Student: The target is a MarR family transcriptional regulator from Natrialbaceae: MPREYKQILEIVAEKPGATVEEITDLAQYRDITDTDIPDLLSKAVDNDDFLEFDDRYWVMRTGKYRFHRYDHPET

The starting design is an 84-residue minibinder: SDLSEAELRRAASEILNAVSPSAEDQIERIFDSQSKANQRLFILALIETLVAKMAELEKYSPRQQRFFFRMPPLIKRLIRKARQ

How does it sit on the target?

Tutor: Binder helices 3 and 4 lie against the target's strands and nearby loops. The binder's I43, L44, I47, L50, V51, I75 and I79 cover a hydrophobic patch formed by target L51, F53, W58 and M60. Around it, binder R40, K76 and R83 form salt bridges with target D54, D48 and E52, respectively. All structures and binding outcomes here are predictions, with no measurements behind them.

Student: Can I order A55->Q without worrying about losing binding?

Tutor: Yes, binding is predicted to hold steady. A55, on helix 3, has no lasting contact with the target, and the longer glutamine only grazes target P16. Binder P72 also meets target M60, with no evident benefit. The starting design remains our template, the design each mutant is built on and compared with.

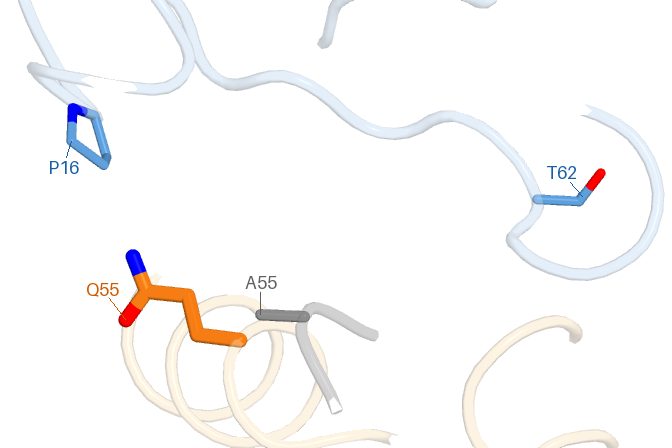
A55->Q is shown near target P16 and T62, with the old side chain gray, the new one orange and target residues blue. The close-ups each come from a single predicted structure, whose polar contacts are dashed; the text follows the consensus of the predictions, so the two can differ.

Student: Is the V51->A mutant a stronger binder?

Tutor: Yes, it is predicted to be stronger. Valine at this helix 3 position touches target W58 and M60. Alanine keeps only W58, while binder M54 and P72 now rest against M60. The smaller side chain may let its neighbours settle closer. This mutant becomes the template.

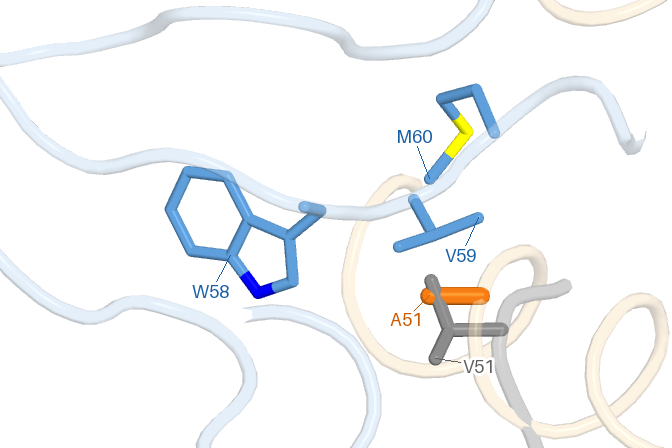
V51->A is shown with target W58, V59 and M60.

Student: Predict the consequence of I47->G/E48->D/L57->K for target engagement.

Tutor: Much weaker engagement is expected, and no reliable bound arrangement emerges. All three sit on helix 3. In the template, I47 spans target L51, F53 and W58, E48 brushes W58, and L57 has no steady contact. Glycine removes a central hydrophobic side chain and tends to destabilize helices, so it is my main suspect, though its effect is not isolated.

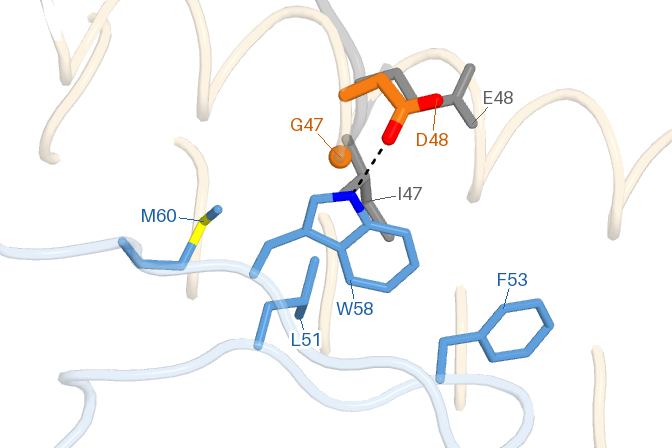
I47->G/E48->D is shown with target L51, F53, W58 and M60.

Student: Does E28->L enhance binding to the target?

Tutor: Yes, it enhances predicted binding. Position 28 is on helix 2, and neither glutamate nor leucine holds a target contact, so the contacts don't explain the gain. An effect on the binder's own fold is possible. L28 joins A51 in the template.

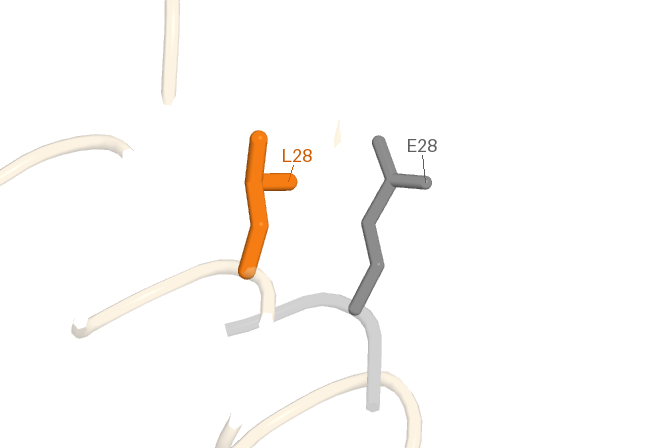
E28->L is shown with no target residue close enough to draw.

Student: Briefly: S13->R/E48->D/A82->Y and binding?

Tutor: Essentially no predicted effect. Position 13, on helix 1, stays out of contact. Binder D48 hydrogen-bonds to target W58, which glutamate only brushes, and Y82 on helix 4 gains a contact with target F53. Meanwhile binder F69 trades target R61 for T62, and P72 loses target M60. Gains and losses may cancel. The template stays.

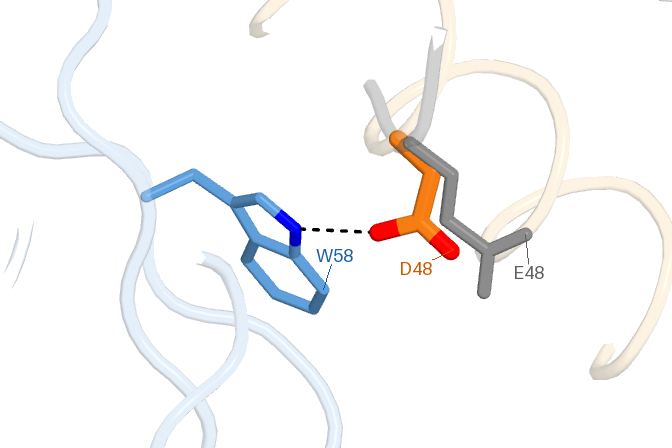
E48->D is shown beside target W58.

Student: Can I order E48->N/L50->F/L57->V and expect to keep binding?

Tutor: No, predicted binding drops sharply. On helix 3, N48 hydrogen-bonds to target W58, and F50 touches target M60 as leucine does. But the shorter V57 loses the contact L57 now has with target Y65, binder F69 leaves target R61, and the binder shifts. Extra bulk at 50 or lost reach at 57 could be responsible.

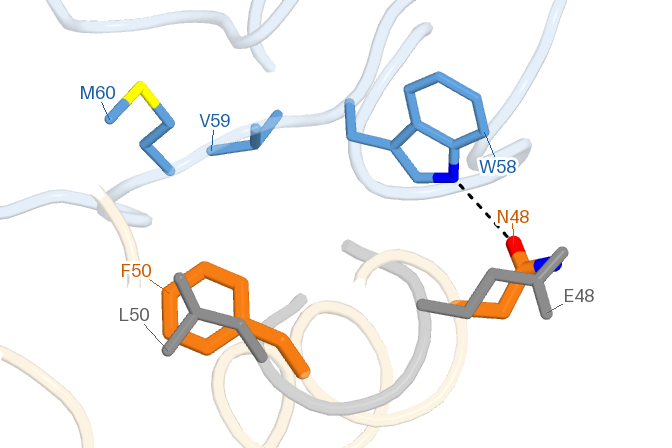
E48->N/L50->F is shown with target W58, V59 and M60.

Student: Is I43->W/I47->L/I79->F a stronger binder?

Tutor: No, it is modelled as far weaker, with no dependable placement on the target. All three isoleucines, two on helix 3 and one on helix 4, press against target F53, and I47 also meets W58. Two large aromatics and a differently branched side chain plausibly overcrowd the fit around that one ring.

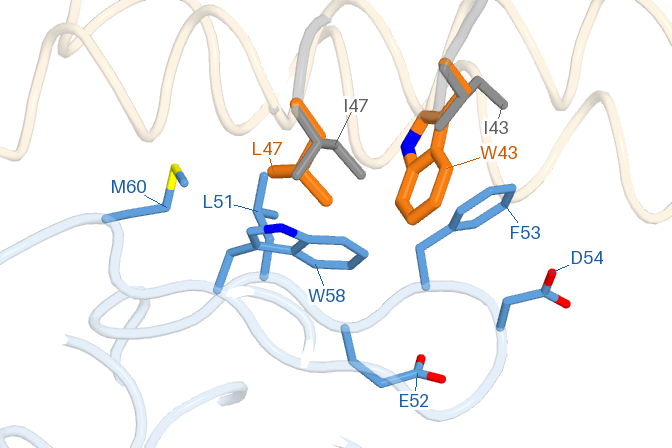
I43->W/I47->L is laid onto the template's pose, with target L51, E52, F53, D54, W58 and M60.

Student: What would R40->K/Q65->M/R83->E do to target engagement?

Tutor: Weaker engagement is predicted. On helix 3, K40 keeps arginine's contact with target F53 but loses the salt bridge to D54. On helix 4, position 65 goes from grazing target Y65 to grazing Y70, and E83 gives up a faint contact with target E52. The binder also moves. Poorer charge pairing with this acidic edge is a reasonable inference, without singling out one mutation.

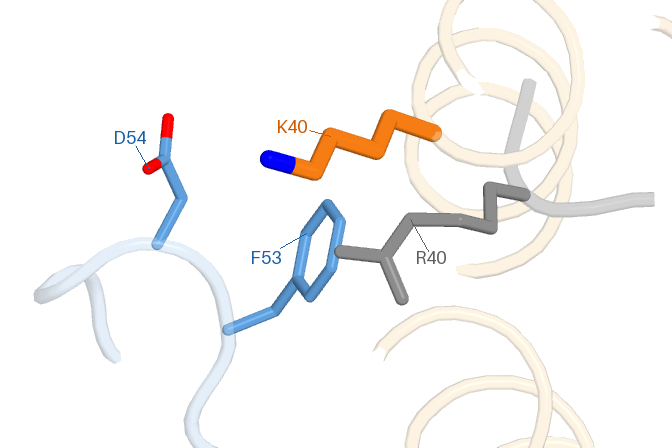
R40->K is shown with target F53 and D54.

Student: Does R9->K/E48->D/P72->I enhance binding?

Tutor: Yes, computed binding improves. On helix 4, I72 keeps proline's contact with target M60 and adds Y70. Binder D48 turns a light touch on target W58 into a hydrogen bond, I47 regains target L51, and position 9 on helix 1 remains out of contact. Isoleucine's greater hydrophobic reach is an appealing explanation, since E48->D also appears in a mutant with no gain, but neither is tested alone. All three enter the template.

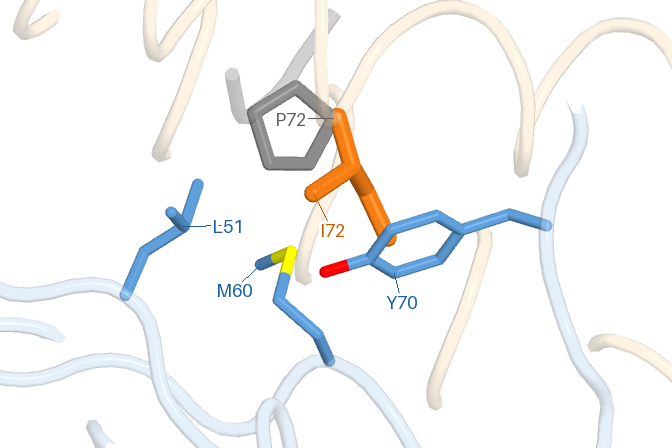
P72->I is shown with target L51, M60 and Y70.

Student: Briefly: M54->V and binding?

Tutor: It impairs predicted binding. Both side chains reach target M60 from helix 3, but with valine the binder repositions. L57 loses target Y65, F69 exchanges target R61 for R66 and F67, and I72 adds target T62. Long, flexible methionine may support a seating that short, branched valine cannot.

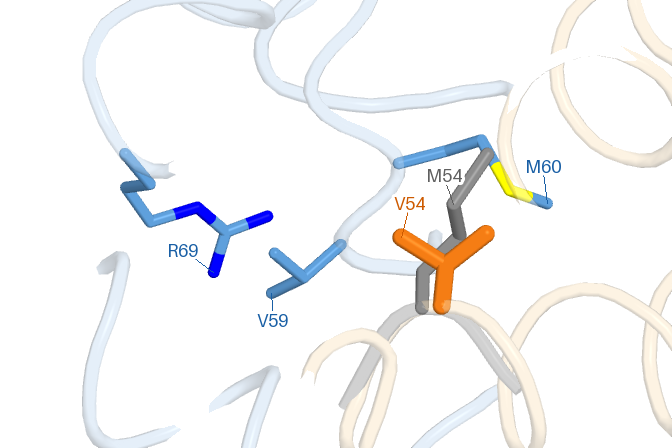
M54->V is shown with target V59, M60 and R69.

Student: Can I order F69->N without risking binding?

Tutor: No, binding is expected to drop. From helix 4, F69 nestles among target R61, Y65, H68 and Y70, whereas asparagine only skims R61. A small polar amide probably cannot replace the ring's broad surface against this loop, even with a new contact between binder I79 and target L51.

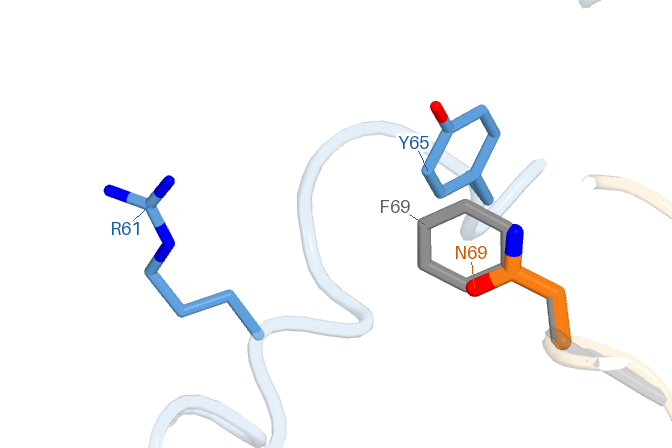
F69->N is shown with target R61 and Y65, the template laid onto the mutant's pose.

Student: Is the E24->R mutant a stronger binder?

Tutor: No, it is predicted to be weaker. Neither residue at this helix 2 position has a steady target contact, and the only contact change is that binder F69 gains target T62. That leaves the loss unexplained, though reversing a charge could act at a distance.

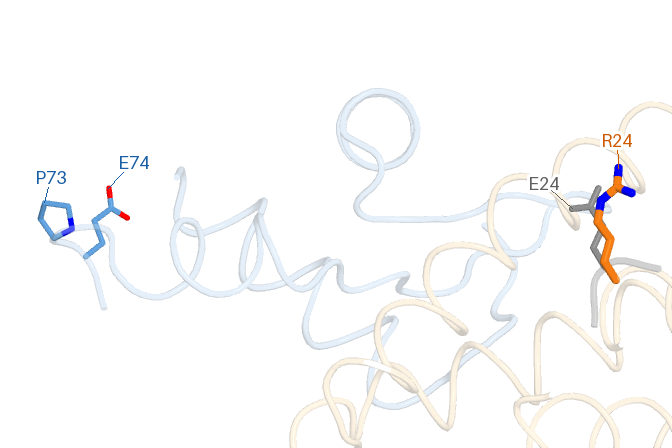
E24->R is shown with target P73 and E74.

Student: Predict the consequence of I72->L for target engagement.

Tutor: Far weaker engagement is predicted. Leucine keeps target M60 but touches T62 instead of Y70. The binder shifts, with L57 losing target Y65, although F69 gains target T62 and M54 gains a backbone hydrogen bond to target R61. Leucine and isoleucine are equal in size, so the position of the branch seems to matter here.

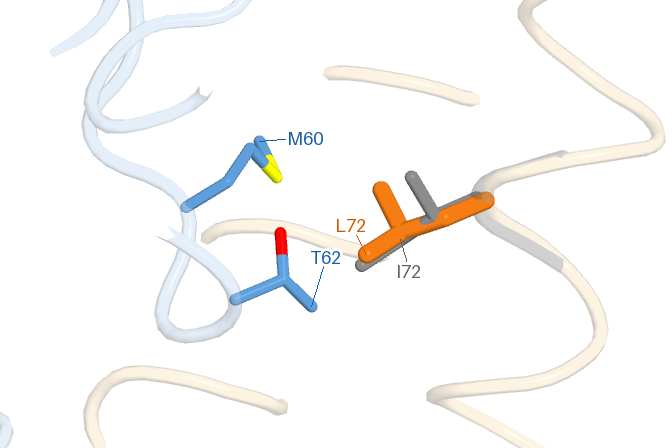
I72->L is shown with target M60 and T62, the template laid onto the mutant's pose.

Student: Does L50->E enhance binding?

Tutor: No, it reduces modelled binding. Glutamate still lies against target M60, as leucine does, while binder F69 loses target R61 and I79 gains target L51. Methionine offers a carboxylate no charge partner, so shielding that charge from water is probably costly.

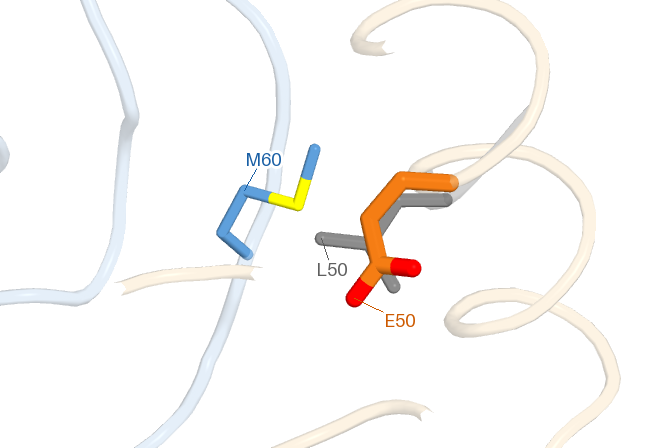
L50->E is shown beside target M60.

Student: Briefly: I47->L/I72->T/P73->G and binding?

Tutor: Predicted binding is severely impaired. L47 retains target L51, F53 and W58. T72 keeps target M60, but both it and G73 lose their predecessors' contacts with target Y70. The binder moves, with L57 leaving target Y65, A51 meeting target P16 and F69 meeting target T62. The losses at Y70 and Y65 echo I72->L, which suggests a shared cause without clearing L47.

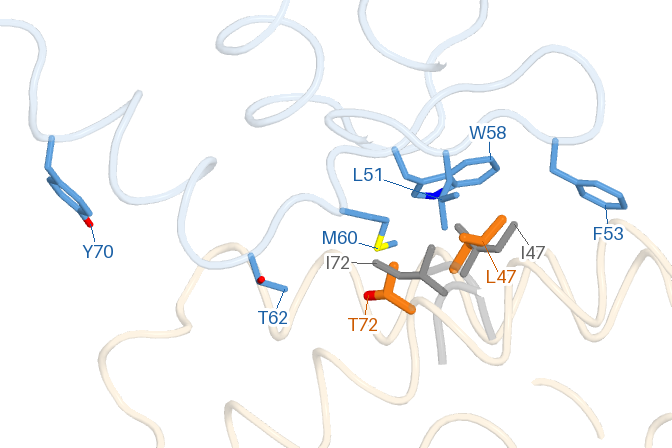
I47->L/I72->T is shown with target L51, F53, W58, M60, T62 and Y70.

Student: Can I order R83->W without worrying about losing binding?

Tutor: No, the prediction is a drop. In this template R83, near the end of helix 4, forms a salt bridge with target E52. Tryptophan finds no steady contact, so it apparently gives up a charge pair for nothing in return.

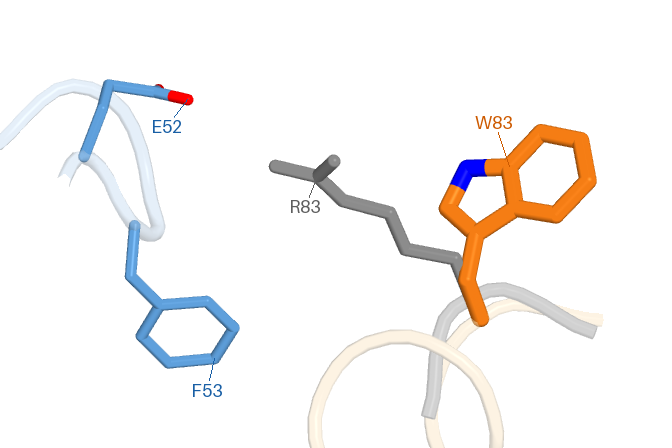
R83->W is shown with target E52 and F53.

Student: Is I47->Y/D48->E/F69->I a stronger binder?

Tutor: No, it is predicted to be far weaker, and its position on the target is uncertain. The mutations disturb I47's fit against target L51, F53 and W58, binder D48's hydrogen bond to W58, and F69's seat among target R61, Y65, H68 and Y70. Tyrosine may be too large at 47, and isoleucine lacks a ring at 69, but their effects cannot be separated.

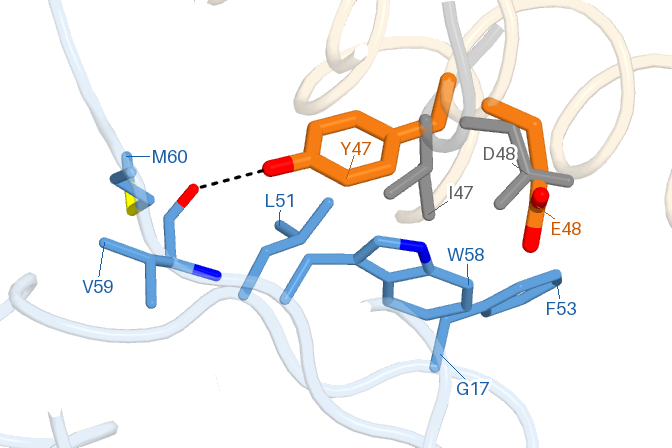
I47->Y/D48->E is shown with target G17, L51, F53, W58, V59 and M60.

Student: Which design comes out best overall?

Tutor: The template carrying R9->K/E28->L/E48->D/V51->A/P72->I. It is predicted to bind far better than the start, with a confidently modelled interface. Its sequence is: SDLSEAELKRAASEILNAVSPSAEDQILRIFDSQSKANQRLFILALIDTLAAKMAELEKYSPRQQRFFFRMIPLIKRLIRKARQ

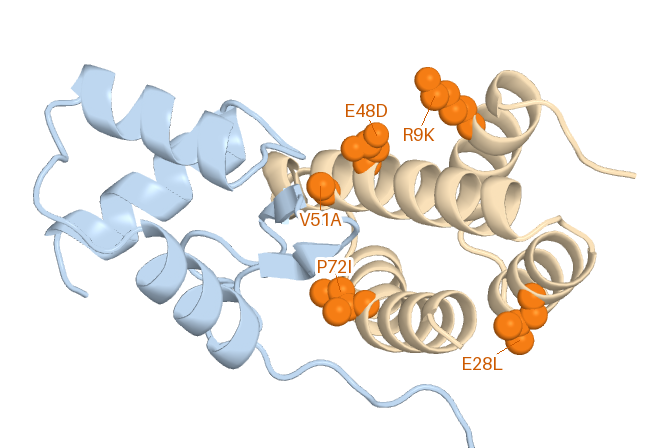
The final complex is shown with the target pale blue, the binder pale orange and side chains that differ from the start as orange spheres.

Student: What does this target want from a binder?

Tutor: The predictions favor closely fitted aliphatic side chains over target L51, F53, W58 and M60, supplied by binder I43, L44, I47, L50, M54, I75 and I79, with a small alanine at 51. Every mutant replacing I47 fares far worse, though each carries other mutations too.

Against the target loop from M60 to Y70, they favor an aromatic F69 and isoleucine at 72, accompanied by binder L57, Q65 and P73. At the acidic edge, they favor keeping binder R40, K76 and R83 opposite target D54, D48 and E52. Binder D48 offers a hydrogen bond to target W58, of unproven value alone. Away from the contacts, L28 and E24 are preferred for unclear reasons.

They argue against crowding target F53, placing a negative charge beside target M60, shortening binder M54 to valine, or giving up the salt bridges. Even a conservative swap such as I72->L can carry a large predicted cost.